A tyrosine on one of the target's strands lies where two loops of the starting nanobody meet, with hydrophobic side chains around it and charged residues on nearby helices. The target is a GIY-YIG domain-containing protein from Fibrobacter, possibly just one domain of it.

Target sequence: MNNNYYVYILTNKYKTVFYTGVTNDLYRRTLEHKMKVNDGFSEKYNADCLVYYELFFNITDAIKREERLKRWKRKWKMELIEKFNPQWKDLFEEIGDACSVAGMTV

Starting nanobody (VHH): QVQLVESGGGLVQPRGSLRLSCAASGFTSSIKIISWYRQAPGKEREMVSTITLADGTPNYSDSVKGRFTISRDNAKNTVYLHMNSLKPEDTAVYYCNAGLFGRGPWGQGTQVTVSS

Predicted starting complex, target first:
């Protein structure tokens, strides 16, 4: 019944690093990336800002999309993100609010 | 701040077709993904299709893949669900949704009935 998968893109503050991944728990996975940045070792180069996501019904389609996005030129990823998230906000709080309003632990 | 209105439901014979519409109004610039859900009597609401508005990328559940097509008309702030090869199992109230994790905003729903 719960078959939601997300392809997502993280970036750093300077938009110099882009990480593309797949998860079945967008909030938890993003939090894990942020916790790794807080280790202080790769802080300025680690991508921990969630700037894009897509929803999928099965893992195979999500993996295919992830693989395409990883091969895209940087410019094409930035154009996609700018249409989706023109202010380049870190979307982490938005998805956290959505989880907590349902009365569920995140 | 966002209102969604579904339309286009009705009664159709098996193997028939319908086109549903989801018209959005209000602060629509914040909408990232539009999803279609359906709820048959006595069943939980299930997601059947999504569209990412940034590039129009569609996705479908296995139960409708190959039969349903989702699309958008940016000028009208409207998302369409073209349903083909309809089966009695597709009978449900269809809802569009603009939120995450099954949160609103939701439309009021439009009934689709596929008779045998």
């Amino acid at each position: 019944m719960n078959n939601n998968y997300y392809v997502y893109i993280l970036t750093n503050k300077y938009k110099t690093v882009f990480y593309t991944g797949v998860t079945n728990d967008l909030y938890r996975r993003t939090l894990e990336h942020k916790m790794k940045v807080n280790d202080g070792f790769s802080e300025k180069y680690n991508a921990d800002c969630l700037v894009y996501y897509e929803l999928f019904f099965n893992i195979t389609d999500a993996i295919k999309r992830e693989e395409r996005l990883k091969r895209w030129k940087r410019k094409w990823k930035m154009e996609l993100i700018e249409k989706f998230n023109p202010q380049w906000k870190d979307l982490f709080e938005e998805i956290g609010d959505a989880c907590s309003v349902a009365g569920m632990t995140v | 701040q966002v209102q969604l209105v579904e339309s286009g439901g009705g009664l159709v014979q098996p193997r028939g077709s319908l086109r549903l519409s989801c018209a959005a109004s209000g602060f629509t610039s914040s909408i990232k993904i539009i999803s279609w859900y359906r709820q048959a009597p006595g069943k939980e609401r299930e997601m059947v299709s999504t569209i990412t508005l940034a590039d129009g990328t569609p996705n479908y559940s296995d139960s409708v893949k190959g039969r349903f097509t989702i699309s958008r008309d940016n000028a009208k702030n409207t998302v369409y669900l073209h349903m083909n090869s309809l089966k009695p199992e597709d009978t449900a109230v269809y809802y569009c949704n603009a939120g995450l994790f099954g949160r609103g905003p939701w439309g009021q729903g439009t009934q689709v009935t596929v008779s045998s």

Every structure and outcome here comes from prediction, and none from measurement. Residues are numbered sequentially along each chain, without an antibody numbering scheme.

That tyrosine is target Y53, touched by the binder's I33 in CDR1 and L100 in CDR3. Beside them, binder K32 forms a salt bridge with target E94, and binder F101 rests among target Y6, I95, A98 and C99. CDR2 spans target F84 and the stretch from L55 to F57, where the binder's framework residues M47 and S61 also lie. Each round alters the incumbent, the best design so far.

Round 1 makes T52I, A54L and N59L in CDR2, and is predicted to weaken binding greatly. In the incumbent, T52 and A54 lean on target F84, while N59 hydrogen-bonds to the backbone of target L55. A leucine side chain cannot make such a bond, but the variant has no reliable pose, and the blame cannot be divided.

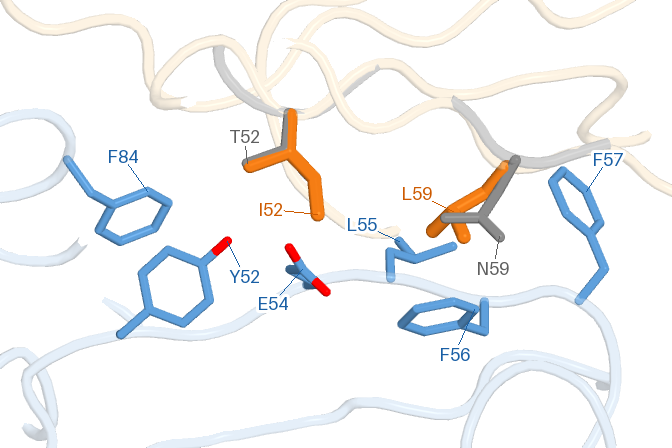
N59L and T52I are laid onto the earlier pose near target L55, F57 and F84, with old side chains gray, new ones orange and target residues blue. Throughout, dashed lines are the polar contacts of just the one model drawn; the description keeps to bonds found in a majority of the models.

Round 2 combines T52D, P58A and L100V, and comes out far behind in the prediction. Aspartate puts a charge where T52 touched target F84, and valine shortens the side chain that reached target Y53 and I95. Either could be costly, though the model cannot place this variant with confidence. P58 had no regular contact to lose.

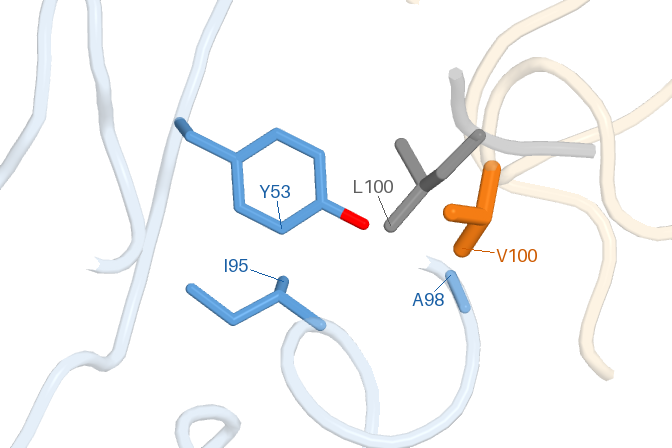
L100V is overlaid on the earlier pose beside target Y53, I95 and A98.

Round 3 tries R103Y in CDR3, which is predicted to weaken binding. The arginine lay against target A98, and the tyrosine variant has no dependable placement. A flexible, positive side chain may suit this acidic helix better than a ring does, although the old contact alone does not explain the loss.

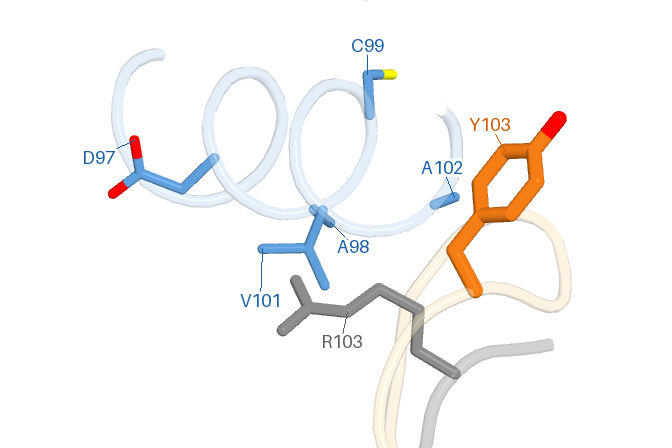
R103Y is shown with target D97, A98 and C99.

Round 4 tries K32R in CDR1, and it comes out ahead in the prediction. Lysine touched target F84 and L91 and paired with E94. Arginine gives up L91, keeps the salt bridge and the F84 packing, and adds a hydrogen bond to the F84 backbone. Its broad guanidinium group can serve several acceptors at once, which plausibly explains the gain. K32R is carried forward.

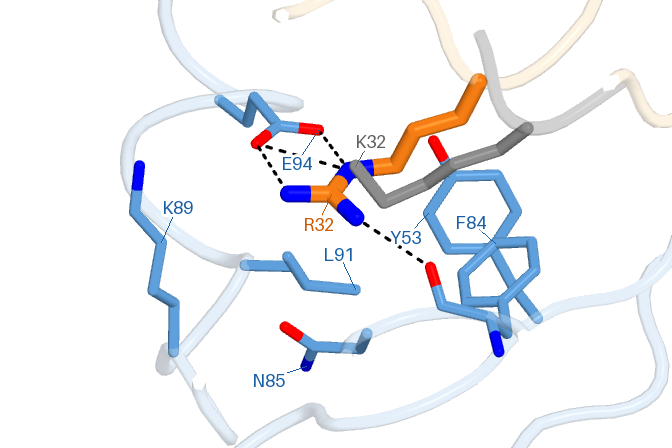
K32R is shown among target F84, L91 and E94.

Round 5 introduces R32I, A54P and D55S, and predicted binding drops sharply. Isoleucine cannot reproduce the salt bridge from R32 to target E94, and proline constrains CDR2 where A54 meets target K83. D55 has no stable contact in this incumbent. With no trustworthy pose for the variant, both explanations remain guesses.

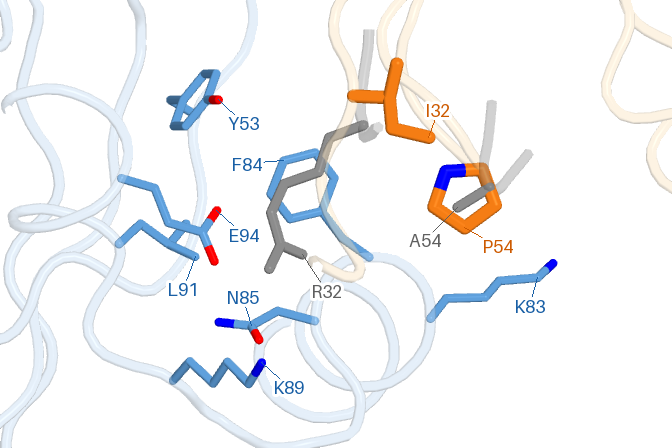
R32I and A54P appear near target K83, F84 and E94.

In round 6, S30K, L100N and F101M together fall far behind in the prediction. S30 made no lasting contact, but L100 and F101 covered the hydrophobic surface around target Y53 and I95. A polar amide and the loss of an aromatic ring probably suit that surface poorly, though the modelled complex is too uncertain to show it.

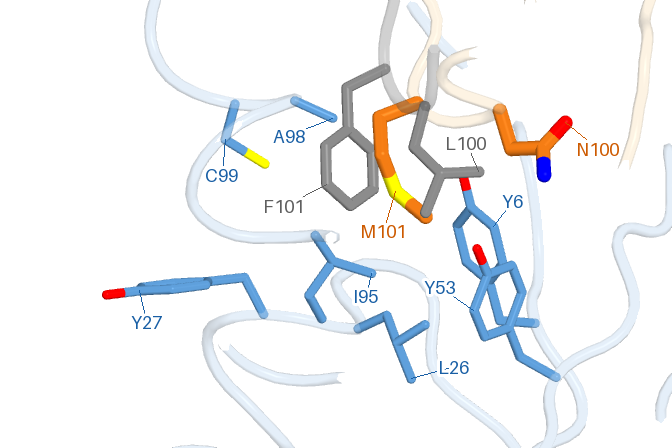
F101M and L100N are drawn with target Y6, Y53, I95 and A98.

Round 7 makes the single substitution T50R, which is predicted to weaken binding severely. This small CDR2 threonine sat against target F57, and no convincing pose emerges with arginine. The likely trouble is fitting a long, charged side chain into a snug space beside an aromatic ring.

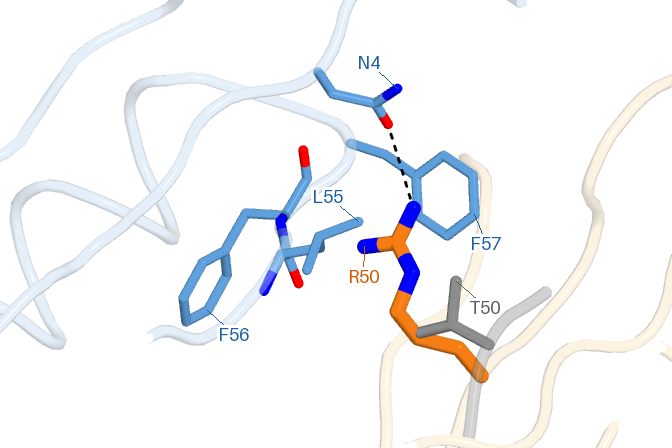
T50R is shown beside target L55, F56 and F57.

Round 8 brings R32L, A54S and F101V, and the prediction puts it far behind. The substitutions remove the charge facing target E94, add a hydroxyl near target K83, and shrink the side chain covering target Y6 and I95. The variant's position is unresolved, as is each substitution's share of the loss.

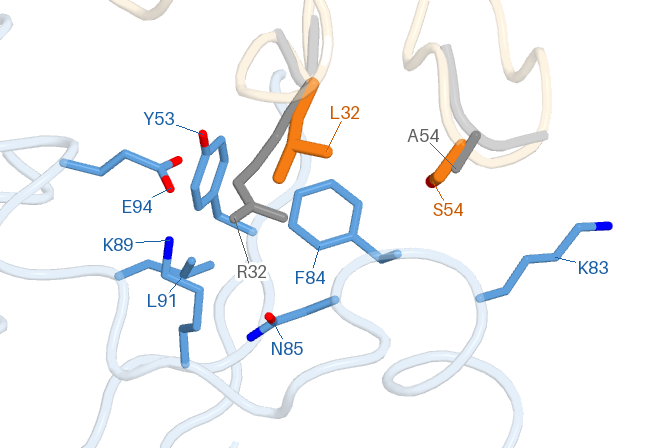
R32L and A54S are superimposed on the earlier pose near target K83, F84 and E94.

Round 9 tests R32V alone, with a large predicted loss of binding. Valine is short and nonpolar, so its side chain can neither pair with target E94 nor hydrogen-bond to the F84 backbone. No reliable pose results. This suggests that hydrophobic character is not enough at position 32, and that losing arginine could have sufficed to sink rounds 5 and 8.

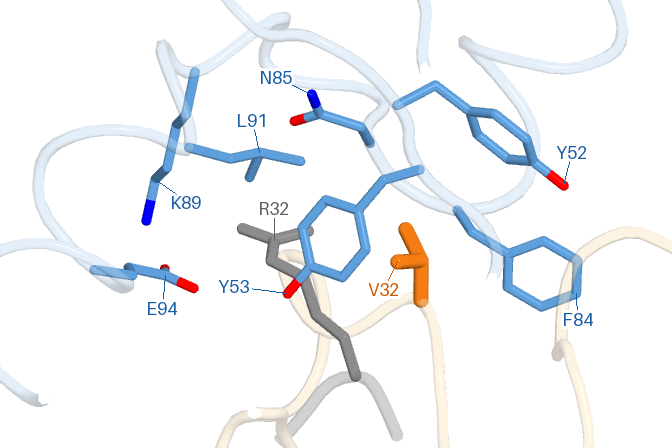
R32V appears with target Y53, F84, L91 and E94.

Round 10 combines I33A, L100K and F101L, and comes out behind in the prediction. A33 loses touch with target Y53, and K100 holds neither Y53 nor I95. L101 still reaches target Y6, I95 and A98 but not C99, while binder T50 slips off target F57. Thinner hydrophobic coverage is a reasonable reading of the combined effect.

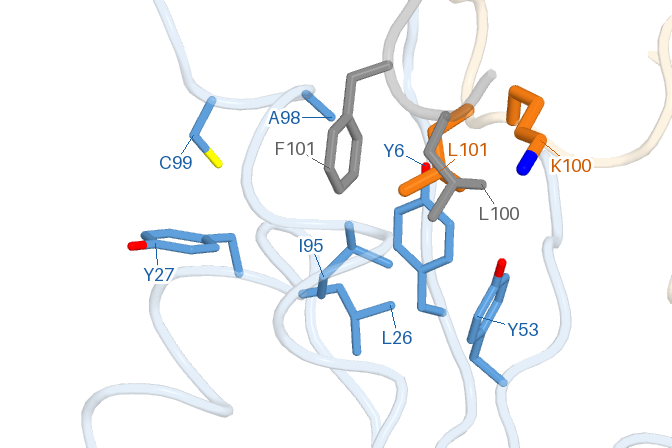
F101L and L100K are shown near target Y6, Y53, I95 and A98.

Round 11 combines T52L, L100I and G104E, and is predicted to strengthen binding greatly. In CDR2, L52 lies against target E54, whereas threonine touched F84. In CDR3, I100 keeps target Y53 and trades I95 for Y6 and L55. E104, like the glycine before it, has no consistent partner.

Other binder residues adjust too. I33 gains target F84, F101 gains target Y53 while leaving C99, R103 hydrogen-bonds to the backbone of target E94, and T50 leaves target F57. The loops seem to settle more closely around Y53, perhaps helped by isoleucine's different branching, but no single substitution can take the credit. All three join K32R in the incumbent.

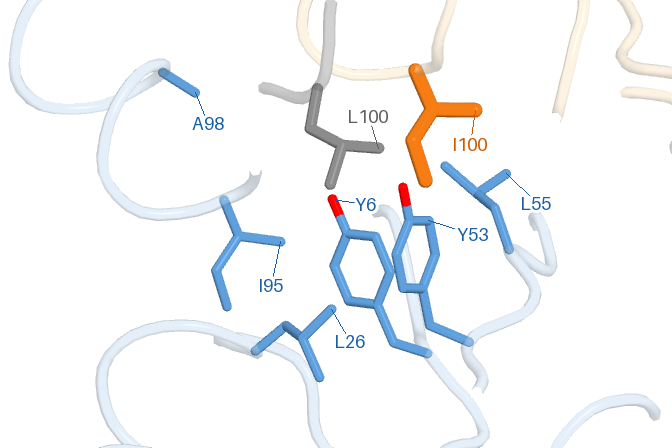
L100I is drawn with target Y6, Y53, L55 and I95.

Round 12 tries R32S, which lands far behind in the prediction. Serine retains both the packing against target F84 and the hydrogen bond to its backbone, but the salt bridge to E94 is gone. Because the other contacts survive, this is good evidence that the charge pair is much of what arginine contributes.

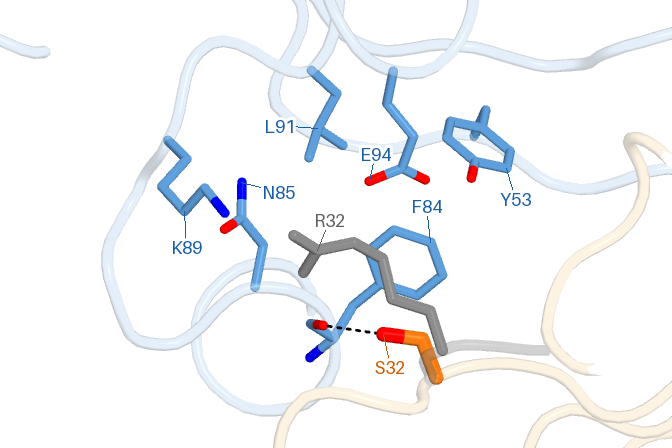
R32S is shown alongside target F84, N85 and E94.

Round 13 makes F101L by itself, and predicted binding weakens greatly. The phenylalanine lay across target Y53 and I95, whereas leucine touches only A98. Binder R103 also loses its hydrogen bond to the target E94 backbone, and a new one from binder R32 to target N85 does not compensate. The flat ring may both cover the patch and hold CDR3 in position.

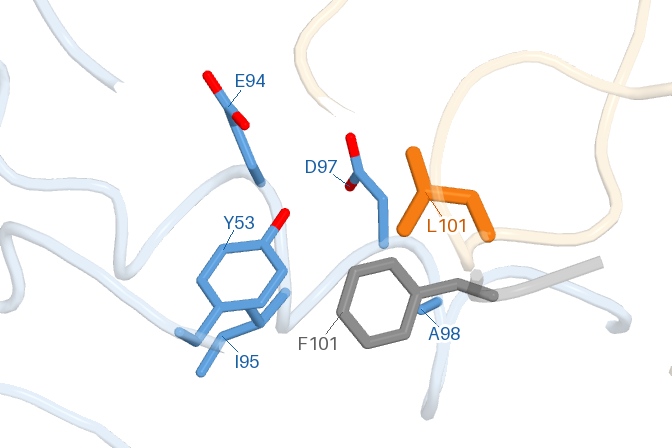
F101L appears beside target Y53, E94, I95 and A98.

With N59Y, I100Y and F101Y, round 14 comes out far behind in the prediction. N59 bonded to the target L55 backbone and touched F56 and F57, while I100 and F101 fitted around target Y53. Tyrosine adds bulk and a hydroxyl at each site, so crowding is plausible, but there is no credible pose in which to check.

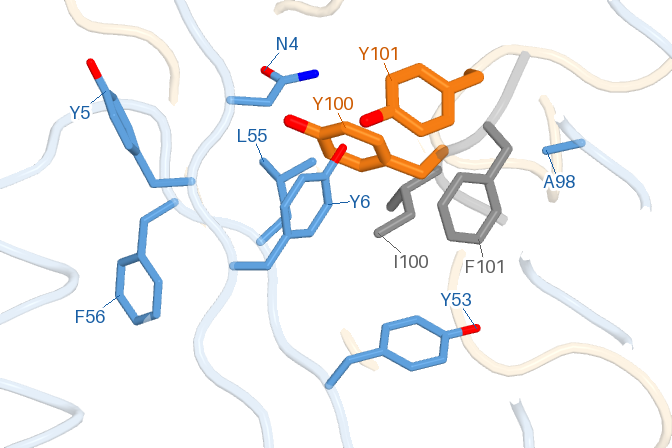
I100Y and F101Y are laid onto the earlier pose near target Y6, Y53 and L55.

Round 15 tests P58A alone, and predicted binding is essentially unchanged. Neither proline nor alanine at this CDR2 position keeps contact with the target, and the loop apparently manages without proline's rigidity. The incumbent keeps P58. The result hints that the loss in round 2 came from the other substitutions, though the parent design was different.

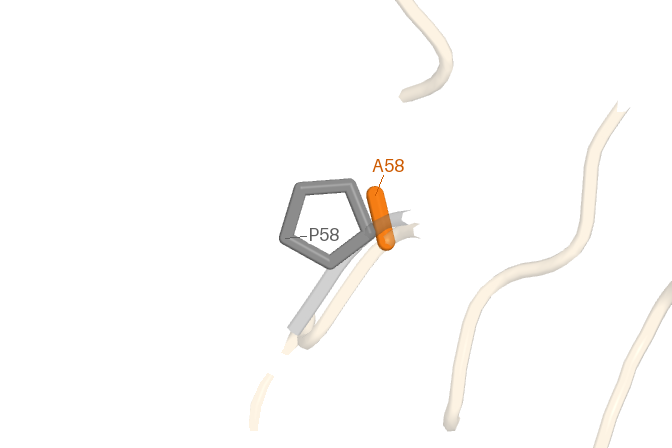
P58A is shown with no target residue close enough to draw.

Round 16 introduces L52Y, T57S and R103F, which together are predicted to weaken binding. Y52 touches target E54 and F84 and hydrogen-bonds to the backbone of Y53, E54 and L55, while position 57 remains without a regular partner. F103 exchanges the bond to the target E94 backbone for packing on I95, and binder N59 loses target F56. New hydrogen bonds evidently do not guarantee a better design. An aromatic residue at 103 also fared poorly in round 3, but its role here is not isolated.

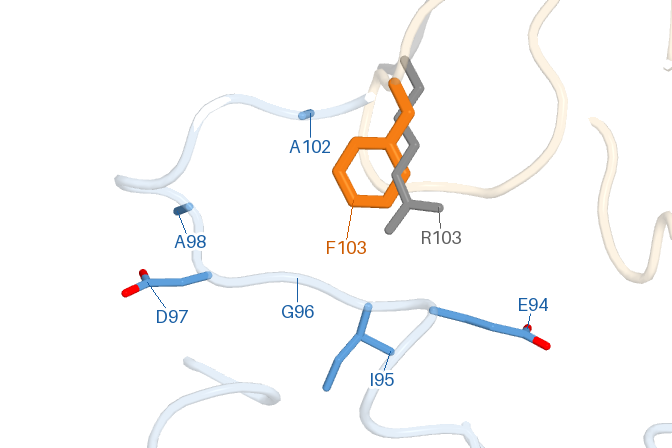
R103F is drawn near target E94, I95, D97 and A98.

Round 17 makes R32A, and the prediction leaves it far behind the incumbent. A methyl group offers no charge to target E94 and little surface to F84, and the model finds no firm placement. As with valine and serine, the missing long, positive side chain is the likely cause.

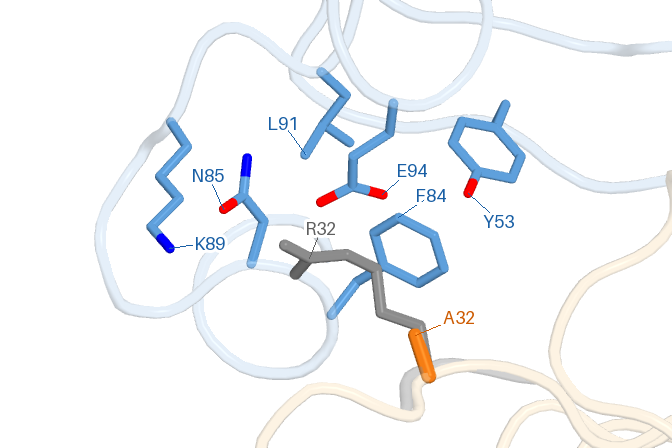
R32A is overlaid on the earlier pose with target F84, L91 and E94.

In round 18, R32K, I33V and I100P come out behind in the prediction. K32 keeps the salt bridge to target E94 and touches F84, N85 and L91, but lacks the bond to the F84 backbone. The shorter V33 only grazes target Y53 and loses F84. P100 preserves isoleucine's packing partners and adds a backbone hydrogen bond to target Y6, while binder N59 leaves target F56. The retained charge may be why this loss is milder than with serine or alanine at 32.

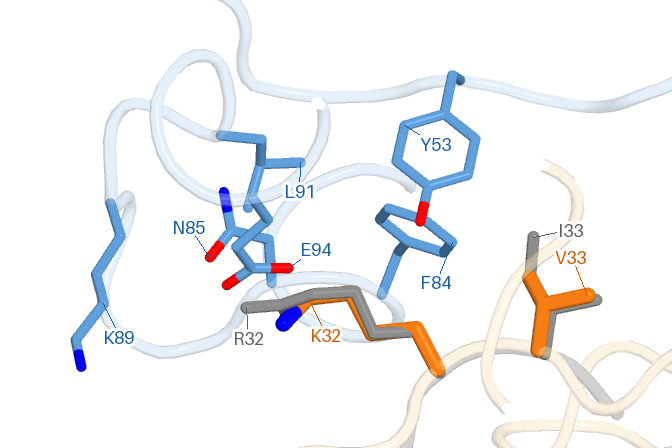
R32K and I33V are shown among target Y53, F84, N85 and E94.

Round 19 makes I33V, F101L and R103N, and is predicted to weaken binding greatly. V33 merely brushes target Y53 and F84, L101 keeps I95 but loses Y53, and N103 bonds to the backbone of target A98 instead of E94. Binder R32 and D55 gain target N85 and K83 respectively, but binder N59 loses target F56 and binder K65 loses its salt bridge to target D61. F101L was costly alone, so it may account for much of this result.

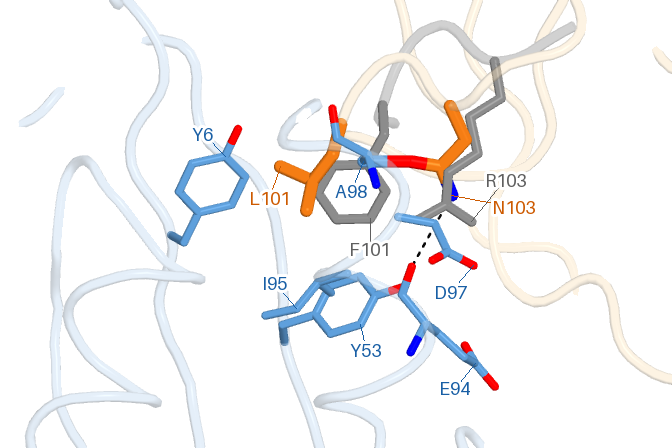
R103N and F101L appear with target Y53, E94, I95 and A98.

The best design overall is the incumbent from round 11, carrying K32R, T52L, L100I and G104E. It comes out far ahead of the start in the prediction, and its interface is modelled with moderate confidence.

Final sequence: QVQLVESGGGLVQPRGSLRLSCAASGFTSSIRIISWYRQAPGKEREMVSTILLADGTPNYSDSVKGRFTISRDNAKNTVYLHMNSLKPEDTAVYYCNAGIFGREPWGQGTQVTVSS

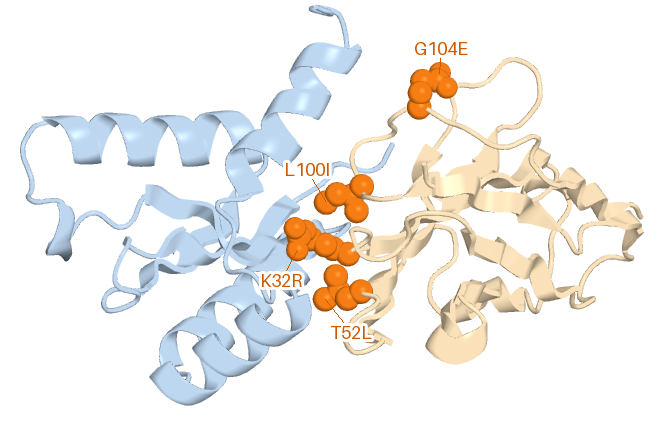
The whole final complex shows the target in pale blue and the binder in pale orange, with side chains that differ from the start as orange spheres.

Against this target, the predictions favor a long, positive side chain at binder position 32, preferably arginine, which pairs with target E94 and bonds to the F84 backbone. They also favor close hydrophobic cover of target Y53 and its neighbors, supplied by isoleucines at 33 and 100 and phenylalanine at 101. Single substitutions support the choices at 32 and 101, whereas those at 33 and 100, along with L52 and E104, rest on combined changes.

Around that core, the favored design keeps R103 near the target's acidic helix, N59 on the backbone of target L55, framework M47 and S61 against target F57, and K65 paired with target D61. The predictions argue against uncharged residues at 32, arginine at 50, leucine at 101 and aromatic rings at 103, and more tentatively against shortening 33 or making 100 polar. What they favor is a well-fitted nonpolar patch over Y53, with a salt bridge to E94 at its edge.